# Substitutions in a nanobody modelled against an archaeal retroviral aspartyl protease

Target, a retroviral aspartyl protease from Archaea (possibly a single domain of it): MVRRFDRIRIYKDERLLEVDALFDTGSSESYLAERVAEKVGYERYEEPLKVPLAVESYDAEIIGYSTCFLEIAGYRLPTIKALGVIKGLRVDAIVGIDIIEPYEITLEKDRITYKRSPPGPYLF

Starting binder, a 124-residue nanobody: QVQLQQSGGGLVQAGGSLRLSCAASGRTSSILVVGWFRQAPGKEREFVGGILSPGGSTTYADSVRGRFTISRDDAKATVYLQMNSLKPEDTAVYYCATLLSFDARRRPSQDYIWGQGTQVTVSS

Predicted structure:
């Protein structure tokens, strides 16, 4: 499990938000804190989902999802991303394996880089 | 499973119009996003525009804003890309793609399902 913080940009509709994101190879999925999702917009589930989350000491409560574009390490990812929304998340965002692996993101000591240029995913 | 069938496309003179269709079949209630992408010879696949479900909010790449319009017909499970004021630089293979939720858990996925592609050629 490797964890690194870096700033990301979130684009949704005409909104742009820059937040600190935790890049976490121990998370299979990616998430936004509710406070961040409220600023960019999200869809609420009728009933929250409880899932285990490596960065928290107990099961997380996923209350909805947000669809947005992400810019990571200066590169705007080419497809819309769907991020779960967690109530009470201590970090602004988590970037998990579902994004780290397809884009071959490398977690350096103090920054995030891409293994290849241009970054993936190479889906054809 | 969801499957996408594309239709439309062809050869058109600069300034002309075309409408592309993307018909979904299977578990279409799991669709979160339908996006349009294009790939010109020797270039990377790029985002053209997308439509969210639910809500129907649309987003467009700057290069097509004001010229292309995405709409949907829920009864036919079909999304359309109306392309107006076409330019030679719009020449590309156009793909529709969809992003799904996992219905049983309602967790978002970053895995896209792609249509087969359709050629659009704009002569000068």
């Amino acid at each position: 499990m490797v964890r690194r913080f870096d700033r990301i940009r979130i684009y949704k509709d005409e909104r742009l938000l820059e937040v600190d994101a935790l890049f976490d190879t121990g998370s299979s999925e990616s998430y936004l804190a509710e406070r961040v999702a409220e600023k960019v917009g999200y869809e609420r589930y009728e009933e929250p989902l409880k899932v285990p989350l490596a960065v928290e000491s107990y099961d997380a409560e996923i209350i909805g999802y947000s669809t947005c574009f992400l810019e990571i390490a200066g590169y705007r990812l080419p497809t819309i991303k769907a991020l779960g929304v967690i109530k009470g998340l201590r970090v602004d965002a988590i970037v998990g394996i579902d994004i780290i692996e397809p884009y071959e993101i490398t977690l350096e000591k103090d920054r995030i880089t891409y293994k290849r240029s241009p970054p993936g995913p190479y889906l054809f | 499973q969801v499957q996408l069938q594309q239709s439309g496309g062809g050869l058109v003179q600069a300034g002309g119009s075309l409408r592309l269709s993307c018909a979904a079949s299977g578990r279409t209630s799991s669709i979160l996003v339908v996006g349009w992408f294009r790939q010109a010879p020797g270039k990377e696949r790029e985002f053209v525009g997308g439509i969210l479900s639910p809500g129907g909010s649309t987003t467009y790449a700057d290069s097509v804003r004001g010229r292309f319009t995405i709409s949907r017909d829920d009864a036919k499970a079909t999304v359309y890309l109306q392309m107006n004021s076409l330019k030679p630089e719009d020449t590309a293979v156009y793909y529709c793609a969809t992003l799904l939720s996992f219905d049983a858990r309602r967790r978002p996925s970053q895995d896209y399902i792609w249509g087969q592609g359709t050629q659009v050629t704009v002569s000068s």

The site combined target strands bearing Y65, T67, F69 and A82 with loops bearing D13, E29, E43, Y45, T79, I80 and D98. All three binder CDRs touched it, as did framework residues F37 and F47. Numbering is sequential along each chain and follows no antibody scheme.

Every structure was computed, and every statement about binding is a prediction from a modelled interface, not a measurement. Each variant was made from, and compared with, the best design so far, termed the incumbent. Substitutions always refer to the binder.

## The CDR loops across the target's strands

In L32I/A104P, the original L32 of CDR1 had rested on target Y65, while A104 of CDR3 had no steady contact. Predicted binding rose, and the variant became the incumbent. I32 stayed on Y65, and P104 lightly touched target E29, Y31, L49, V51 and I62. The pose shifted: binder F102 settled against target Y65 and A82 and made a backbone hydrogen bond to Y45, while binder R106 lost its bond to Y45 and P108 left A82. Proline may have stiffened CDR3 in a useful shape, although neither substitution was tested alone.

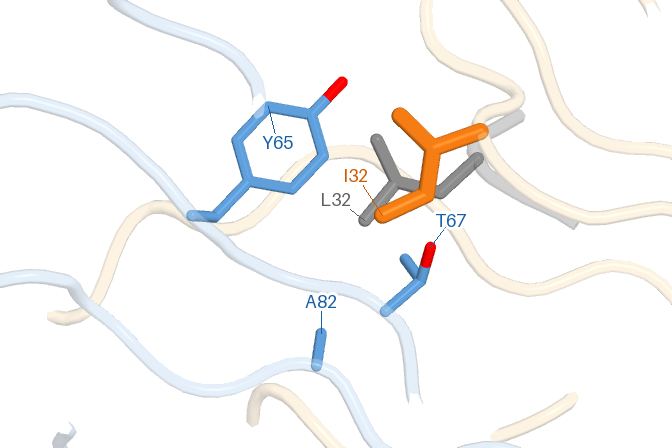
L32I beside target Y65, T67 and A82, with the old side chain gray, the new one orange and target residues blue. In every panel, a dashed line is a polar contact in that particular model; the text counts only contacts that most of the models share.

S53L/L99V altered S53 of CDR2, which grazed target Y65, and L99 of CDR3, which grazed I80, K81 and A82. With both in place, the binder was predicted to fall far short of the incumbent. No reliable pose emerged. Such faint contacts hardly explain the loss, so one or both residues may have supported loop shape.

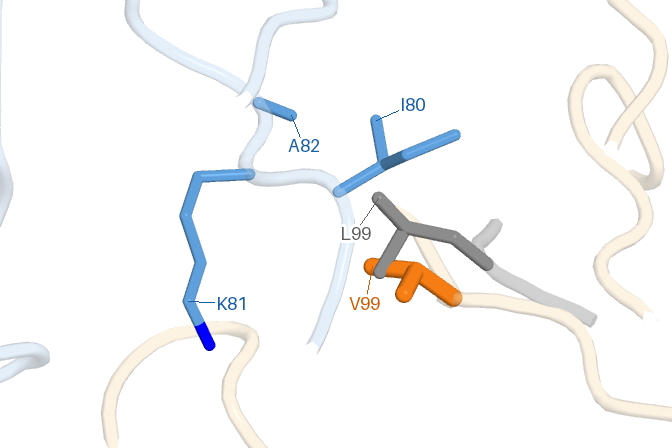
L99V near target I80, K81 and A82, superposed on the earlier design's pose.

L52R/R107P replaced L52 of CDR2, marginally in contact with target K12 and T67, and R107 of CDR3, marginally in contact with E29. The pair looked like an improvement in the model and was carried forward. R52 formed a salt bridge with target D13 and hydrogen bonds to the side chain and backbone of T67, while P107 lay against E29. The new polar contacts plausibly outweighed repulsion from target K12, although proline may also have contributed.

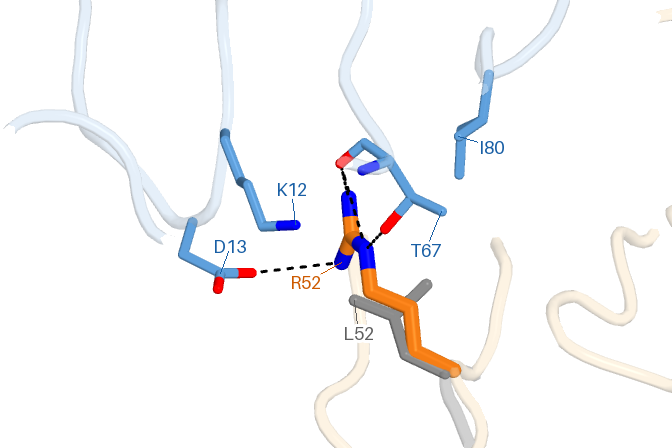
L52R among target K12, D13, T67 and I80.

## CDR2 and CDR3 around D13, E43 and A82

R52T substituted the arginine that engaged target D13 and T67. The prediction was a loss of affinity, and R52 was retained. Threonine only brushed T67, apparently lacking the reach and charge to hold the polar network. This single substitution suggested that arginine was worth its proximity to target K12.

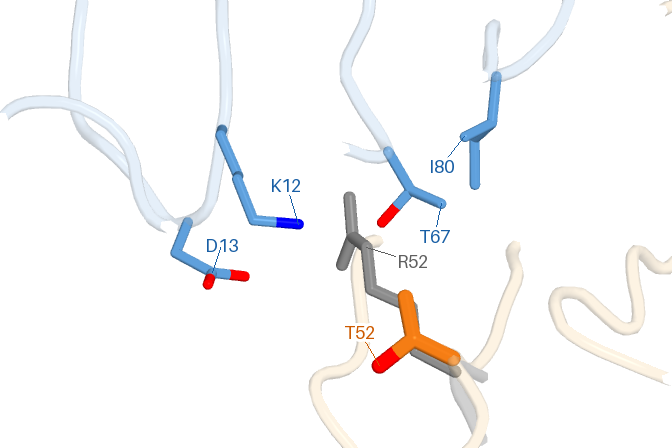
R52T with target K12, D13, T67 and I80.

S57D/D103Q changed S57 of CDR2 and D103 of CDR3, which lightly touched target D13 and Y45, respectively. The variant was predicted to bind more loosely and was set aside. Q103 packed against Y45 and binder Q110 gained contact with target A82, but D57 placed a negative charge beside D13. Repulsion between the aspartates may have outweighed the added packing.

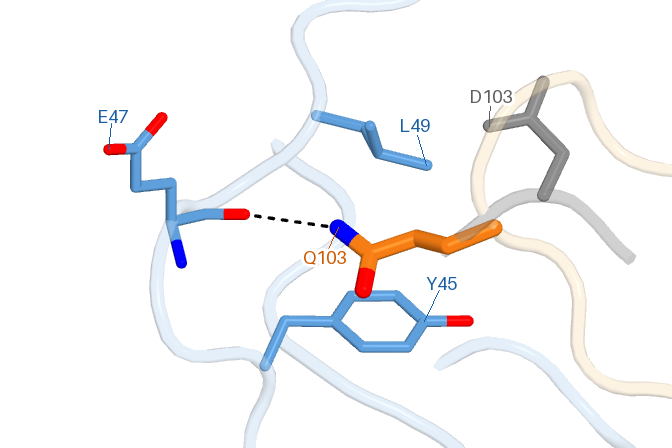
D103Q near target Y45, E47 and L49.

P54L replaced the CDR2 proline that lay against target E43. Modelled binding dropped sharply, and no dependable pose was found. Because proline restricts the backbone, its replacement may have released a turn that positioned CDR2, including the nearby R52.

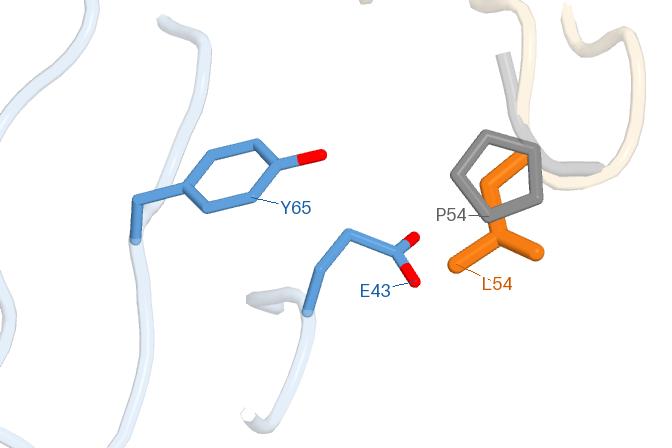
P54L beside target E43 and Y65, superposed on the earlier design's pose.

L99F/R105S enlarged L99, at the fringe of target I80 and A82, and shortened R105 of CDR3, which rested on target L49. The binder was predicted to perform far below the incumbent and could not be placed with confidence. Crowding by phenylalanine or loss of arginine's long aliphatic stem could have been responsible.

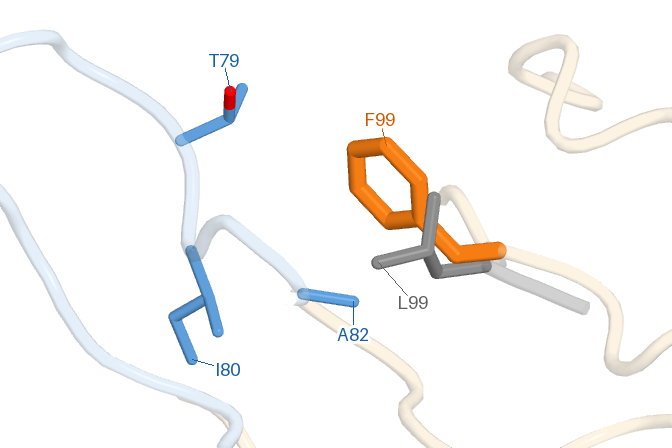
L99F near target T79, I80 and A82, superposed on the earlier design's pose.

R52K/S53L altered the arginine bonded to target D13 and T67, together with the serine that skimmed Y65. In the model this looked like a large step backward, with no trustworthy pose. Lysine keeps the charge but lacks arginine's broad hydrogen-bonding group. However, S53L had already appeared in a variant that fared as poorly, so the loss could not be assigned to lysine.

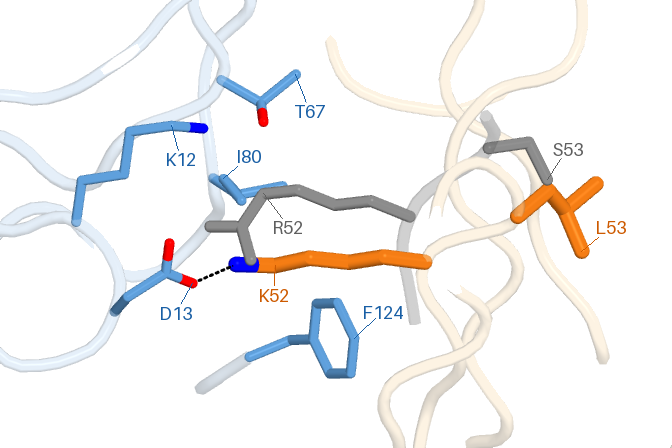
R52K/S53L with target K12, D13, T67, I80 and F124.

## CDR1 and its neighbours along Y65 and T67

I32P/L99V replaced I32, which now covered target Y65 and T67, and L99, still in faint contact with I80 and A82. A large loss of affinity was predicted, and the pose was unresolved. Proline may have distorted CDR1, but this variant also shared L99V with an earlier poor performer, leaving the cause open.

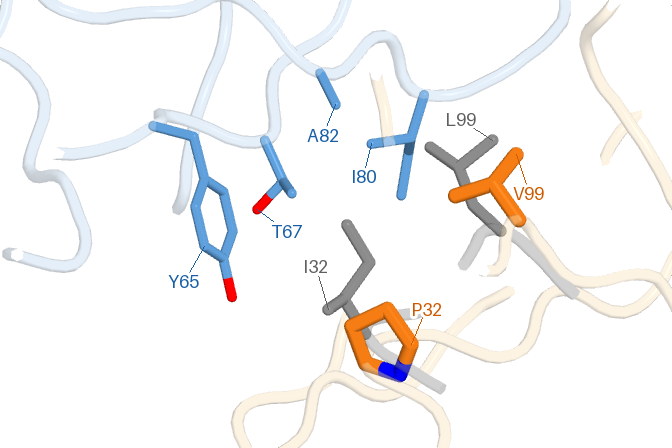
I32P/L99V near target Y65, T67, I80 and A82, superposed on the earlier design's pose.

P54T/R105Y exchanged the proline on target E43 and the arginine on target L49. The binder was expected to be far looser than the incumbent, and no convincing complex was obtained. As with P54L, loss of the backbone constraint could have sufficed, so little was learned about tyrosine at 105.

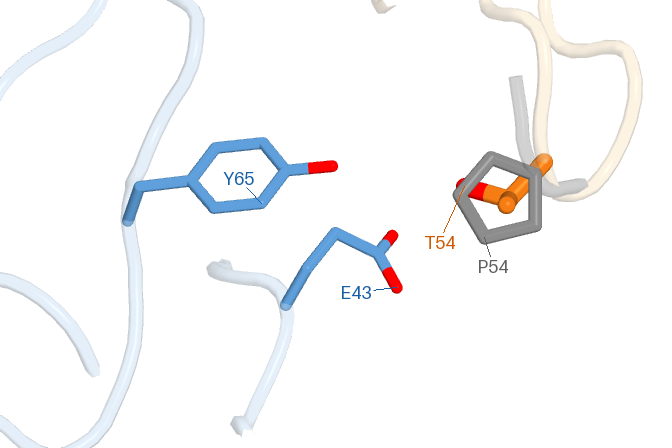
P54T beside target E43 and Y65, superposed on the earlier design's pose.

## CDR3 and CDR2 between D98, E29 and T67

Q110N shortened a CDR3 glutamine that lay against target K81 and D98 and hydrogen-bonded to D98 and the A82 backbone. Binding rose according to the model, and the variant became the incumbent. N110 preserved the hydrogen bonds and the K81 contact, but packed against A82 instead of D98. The shorter amide probably fitted closer to the strand, with less flexibility to lose on binding.

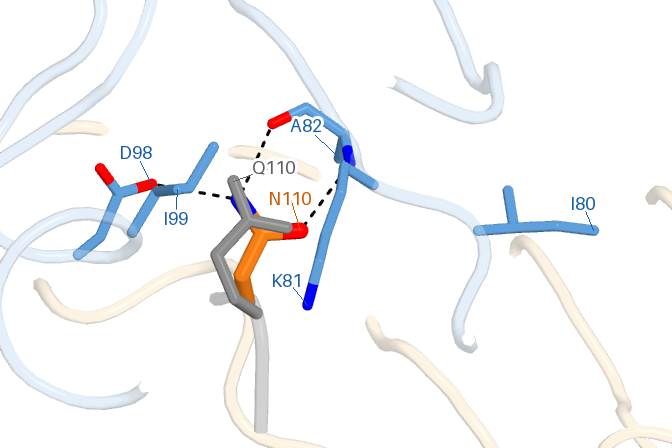
Q110N among target I80, K81, A82, D98 and I99.

F102L/N110S reduced two CDR3 side chains. F102 had contacted target E29, Y31, Y65, A82, L83 and G84 and bonded through its backbone to Y45, while N110 had linked A82 and D98. With these substitutions, the binder was predicted to underperform the incumbent by a wide margin. L102 made no stable contact, and S110 kept only the bond to the A82 backbone. Binder R106 regained its bond to Y45, but I32 left target T67 and L99 left A82. Both new side chains seemed too small, though their effects were not separated.

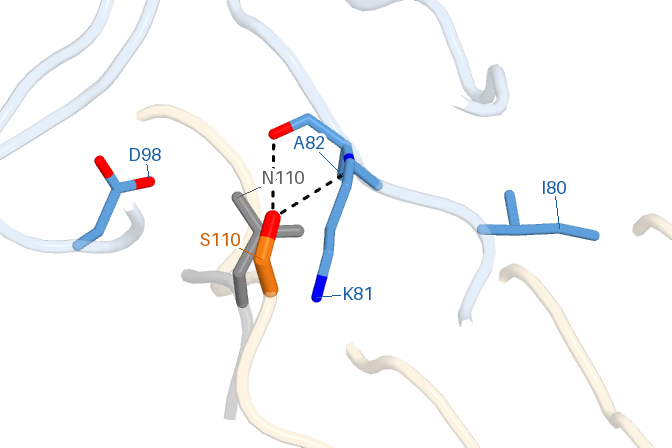
N110S with target I80, K81, A82 and D98.

S101T/S109N changed two CDR3 serines: S101 grazed target Y65, and S109 hydrogen-bonded to E29 through its side chain and backbone. The modelled result was an improvement, and both substitutions were kept. T101 remained peripheral, whereas N109 gave up the backbone bond but both hydrogen-bonded to and packed against E29. Binder R105 also reached target V51, while L99 drew away from A82. Closer packing around E29 and V51 may explain the gain, but an effect of threonine on loop shape could not be excluded.

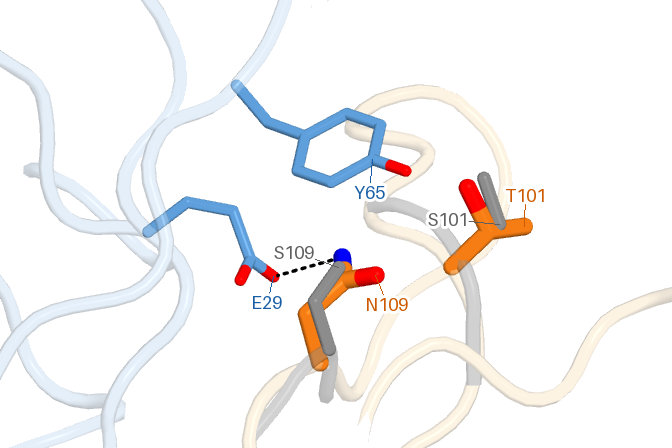
S101T/S109N beside target E29 and Y65.

R52T/L99Y replaced the arginine at target D13 and T67 and the leucine bordering I80, K81 and A82. Predicted affinity fell steeply, and no pose could be trusted. R52T alone had cost less in an earlier background, which suggested that the bulky tyrosine added to the damage.

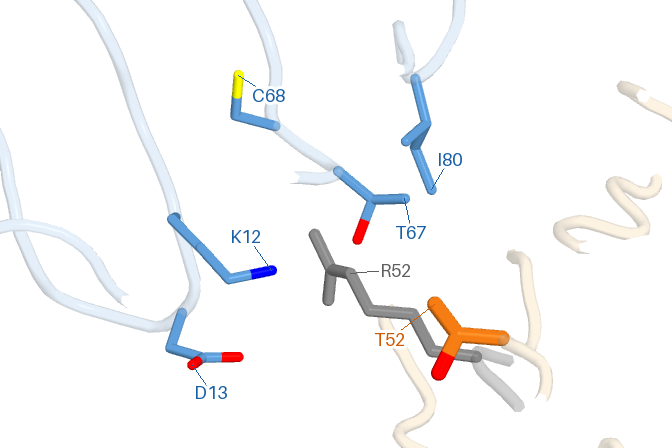
R52T with target K12, D13, T67, C68 and I80.

F102W/Y112N enlarged the phenylalanine lying among target Y31, Y65 and A82, and replaced Y112 of CDR3, which covered T79 and I80 and hydrogen-bonded to the I80 backbone. The binder was predicted to be much looser. W102 kept most contacts, adding packing on Y45 and I62 but losing L83, whereas N112 scarcely reached T79. Binder R105 also left target L49 and V51, and N110 no longer packed on A82. Loss of the tyrosine was a plausible cause, although tryptophan may have displaced the loop.

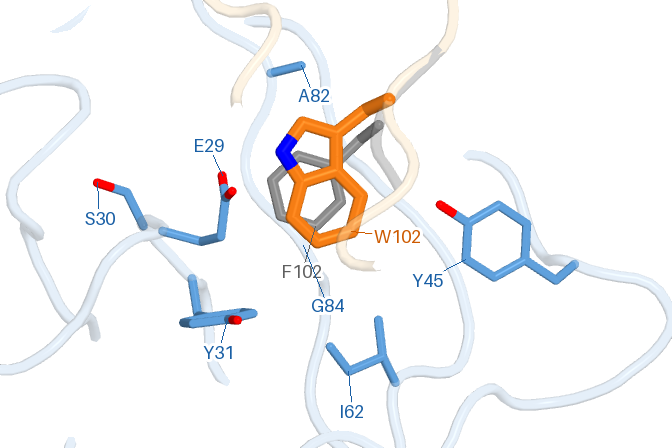
F102W among target E29, S30, Y31, Y45, I62, A82 and G84.

N110Q lengthened the asparagine that packed on target K81 and A82 and bonded to D98 and the A82 backbone. Computed binding dropped, so N110 stayed. Glutamine preserved the hydrogen bonds but again packed against D98 instead of A82. The reversal supported the inference that side-chain length mattered here.

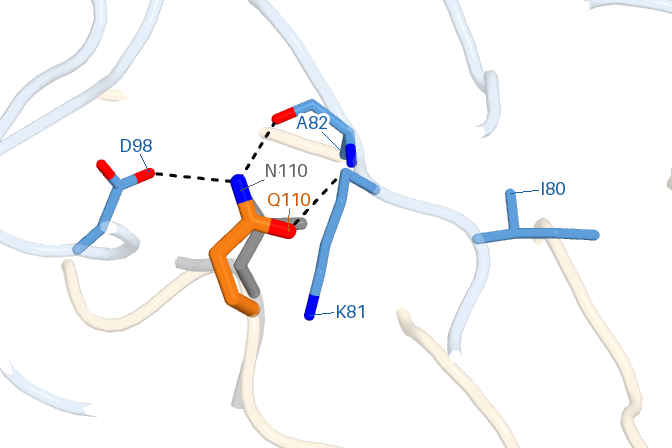
N110Q with target I80, K81, A82 and D98.

R52H/S57H placed histidines in CDR2, where R52 had engaged target D13 and T67 and S57 had brushed D13. The variant looked far worse in the model and was not adopted. H52 packed against and hydrogen-bonded to T67 but lost the salt bridge and the bond to the T67 backbone, and H57 made no lasting contact. Binder L99 and P107 gained packing on target A82 and E29, respectively, while R105 left V51. As with threonine, a shorter, largely neutral residue at 52 seemed unable to engage D13.

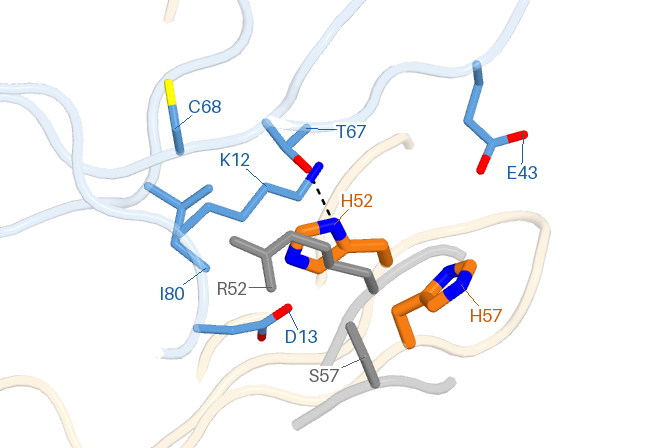
R52H/S57H with target K12, D13, E43, T67, C68 and I80.

## The interface as a whole

The best design carried L32I/L52R/S101T/A104P/R107P/S109N/Q110N. It was predicted to bind far better than the starting nanobody, with a confidently modelled interface.

Final sequence: QVQLQQSGGGLVQAGGSLRLSCAASGRTSSIIVVGWFRQAPGKEREFVGGIRSPGGSTTYADSVRGRFTISRDDAKATVYLQMNSLKPEDTAVYYCATLLTFDPRRPPNNDYIWGQGTQVTVSS

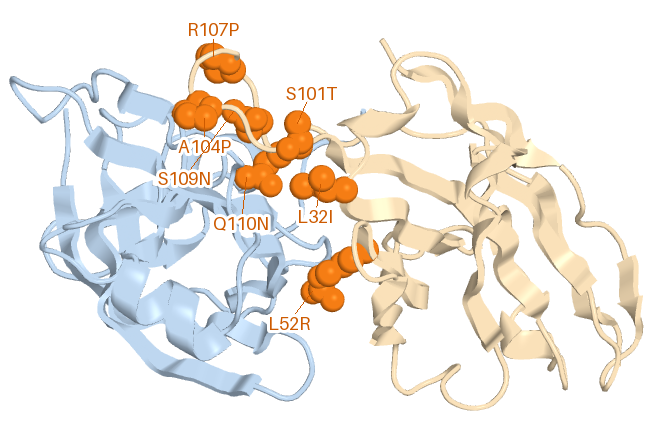
The final complex, with the target pale blue, the binder pale orange and side chains that differ from the start as orange spheres.

The predictions favored a binder that covered the target's strands with nonpolar groups and met its acidic loops with well-fitted polar ones. Binder F102 supplied an aromatic ring among target Y31, Y65 and A82, with P104 and R105 covering L49 and V51. Binder I32 and V33 lay across target Y65, T67 and I80, while Y112 covered T79 and I80. Framework F37, F47 and W114 rested on target T79, F69 and F124, respectively, but were never varied.

Single substitutions gave the clearest preferences: arginine at binder 52 to reach target D13 and T67, proline at 54 against E43, and the short amide of asparagine at 110 between A82 and D98. Asparagine at 109 appeared to suit target E29, although it was tested only in a pair.

The predictions argued against shortening R52, replacing P54 or lengthening N110. On the weaker evidence of paired substitutions, they also disfavored an acid near target D13, proline at binder 32, smaller side chains at 102 or 112, and changes to R105, S53 or L99, even though S53 and L99 made little direct contact.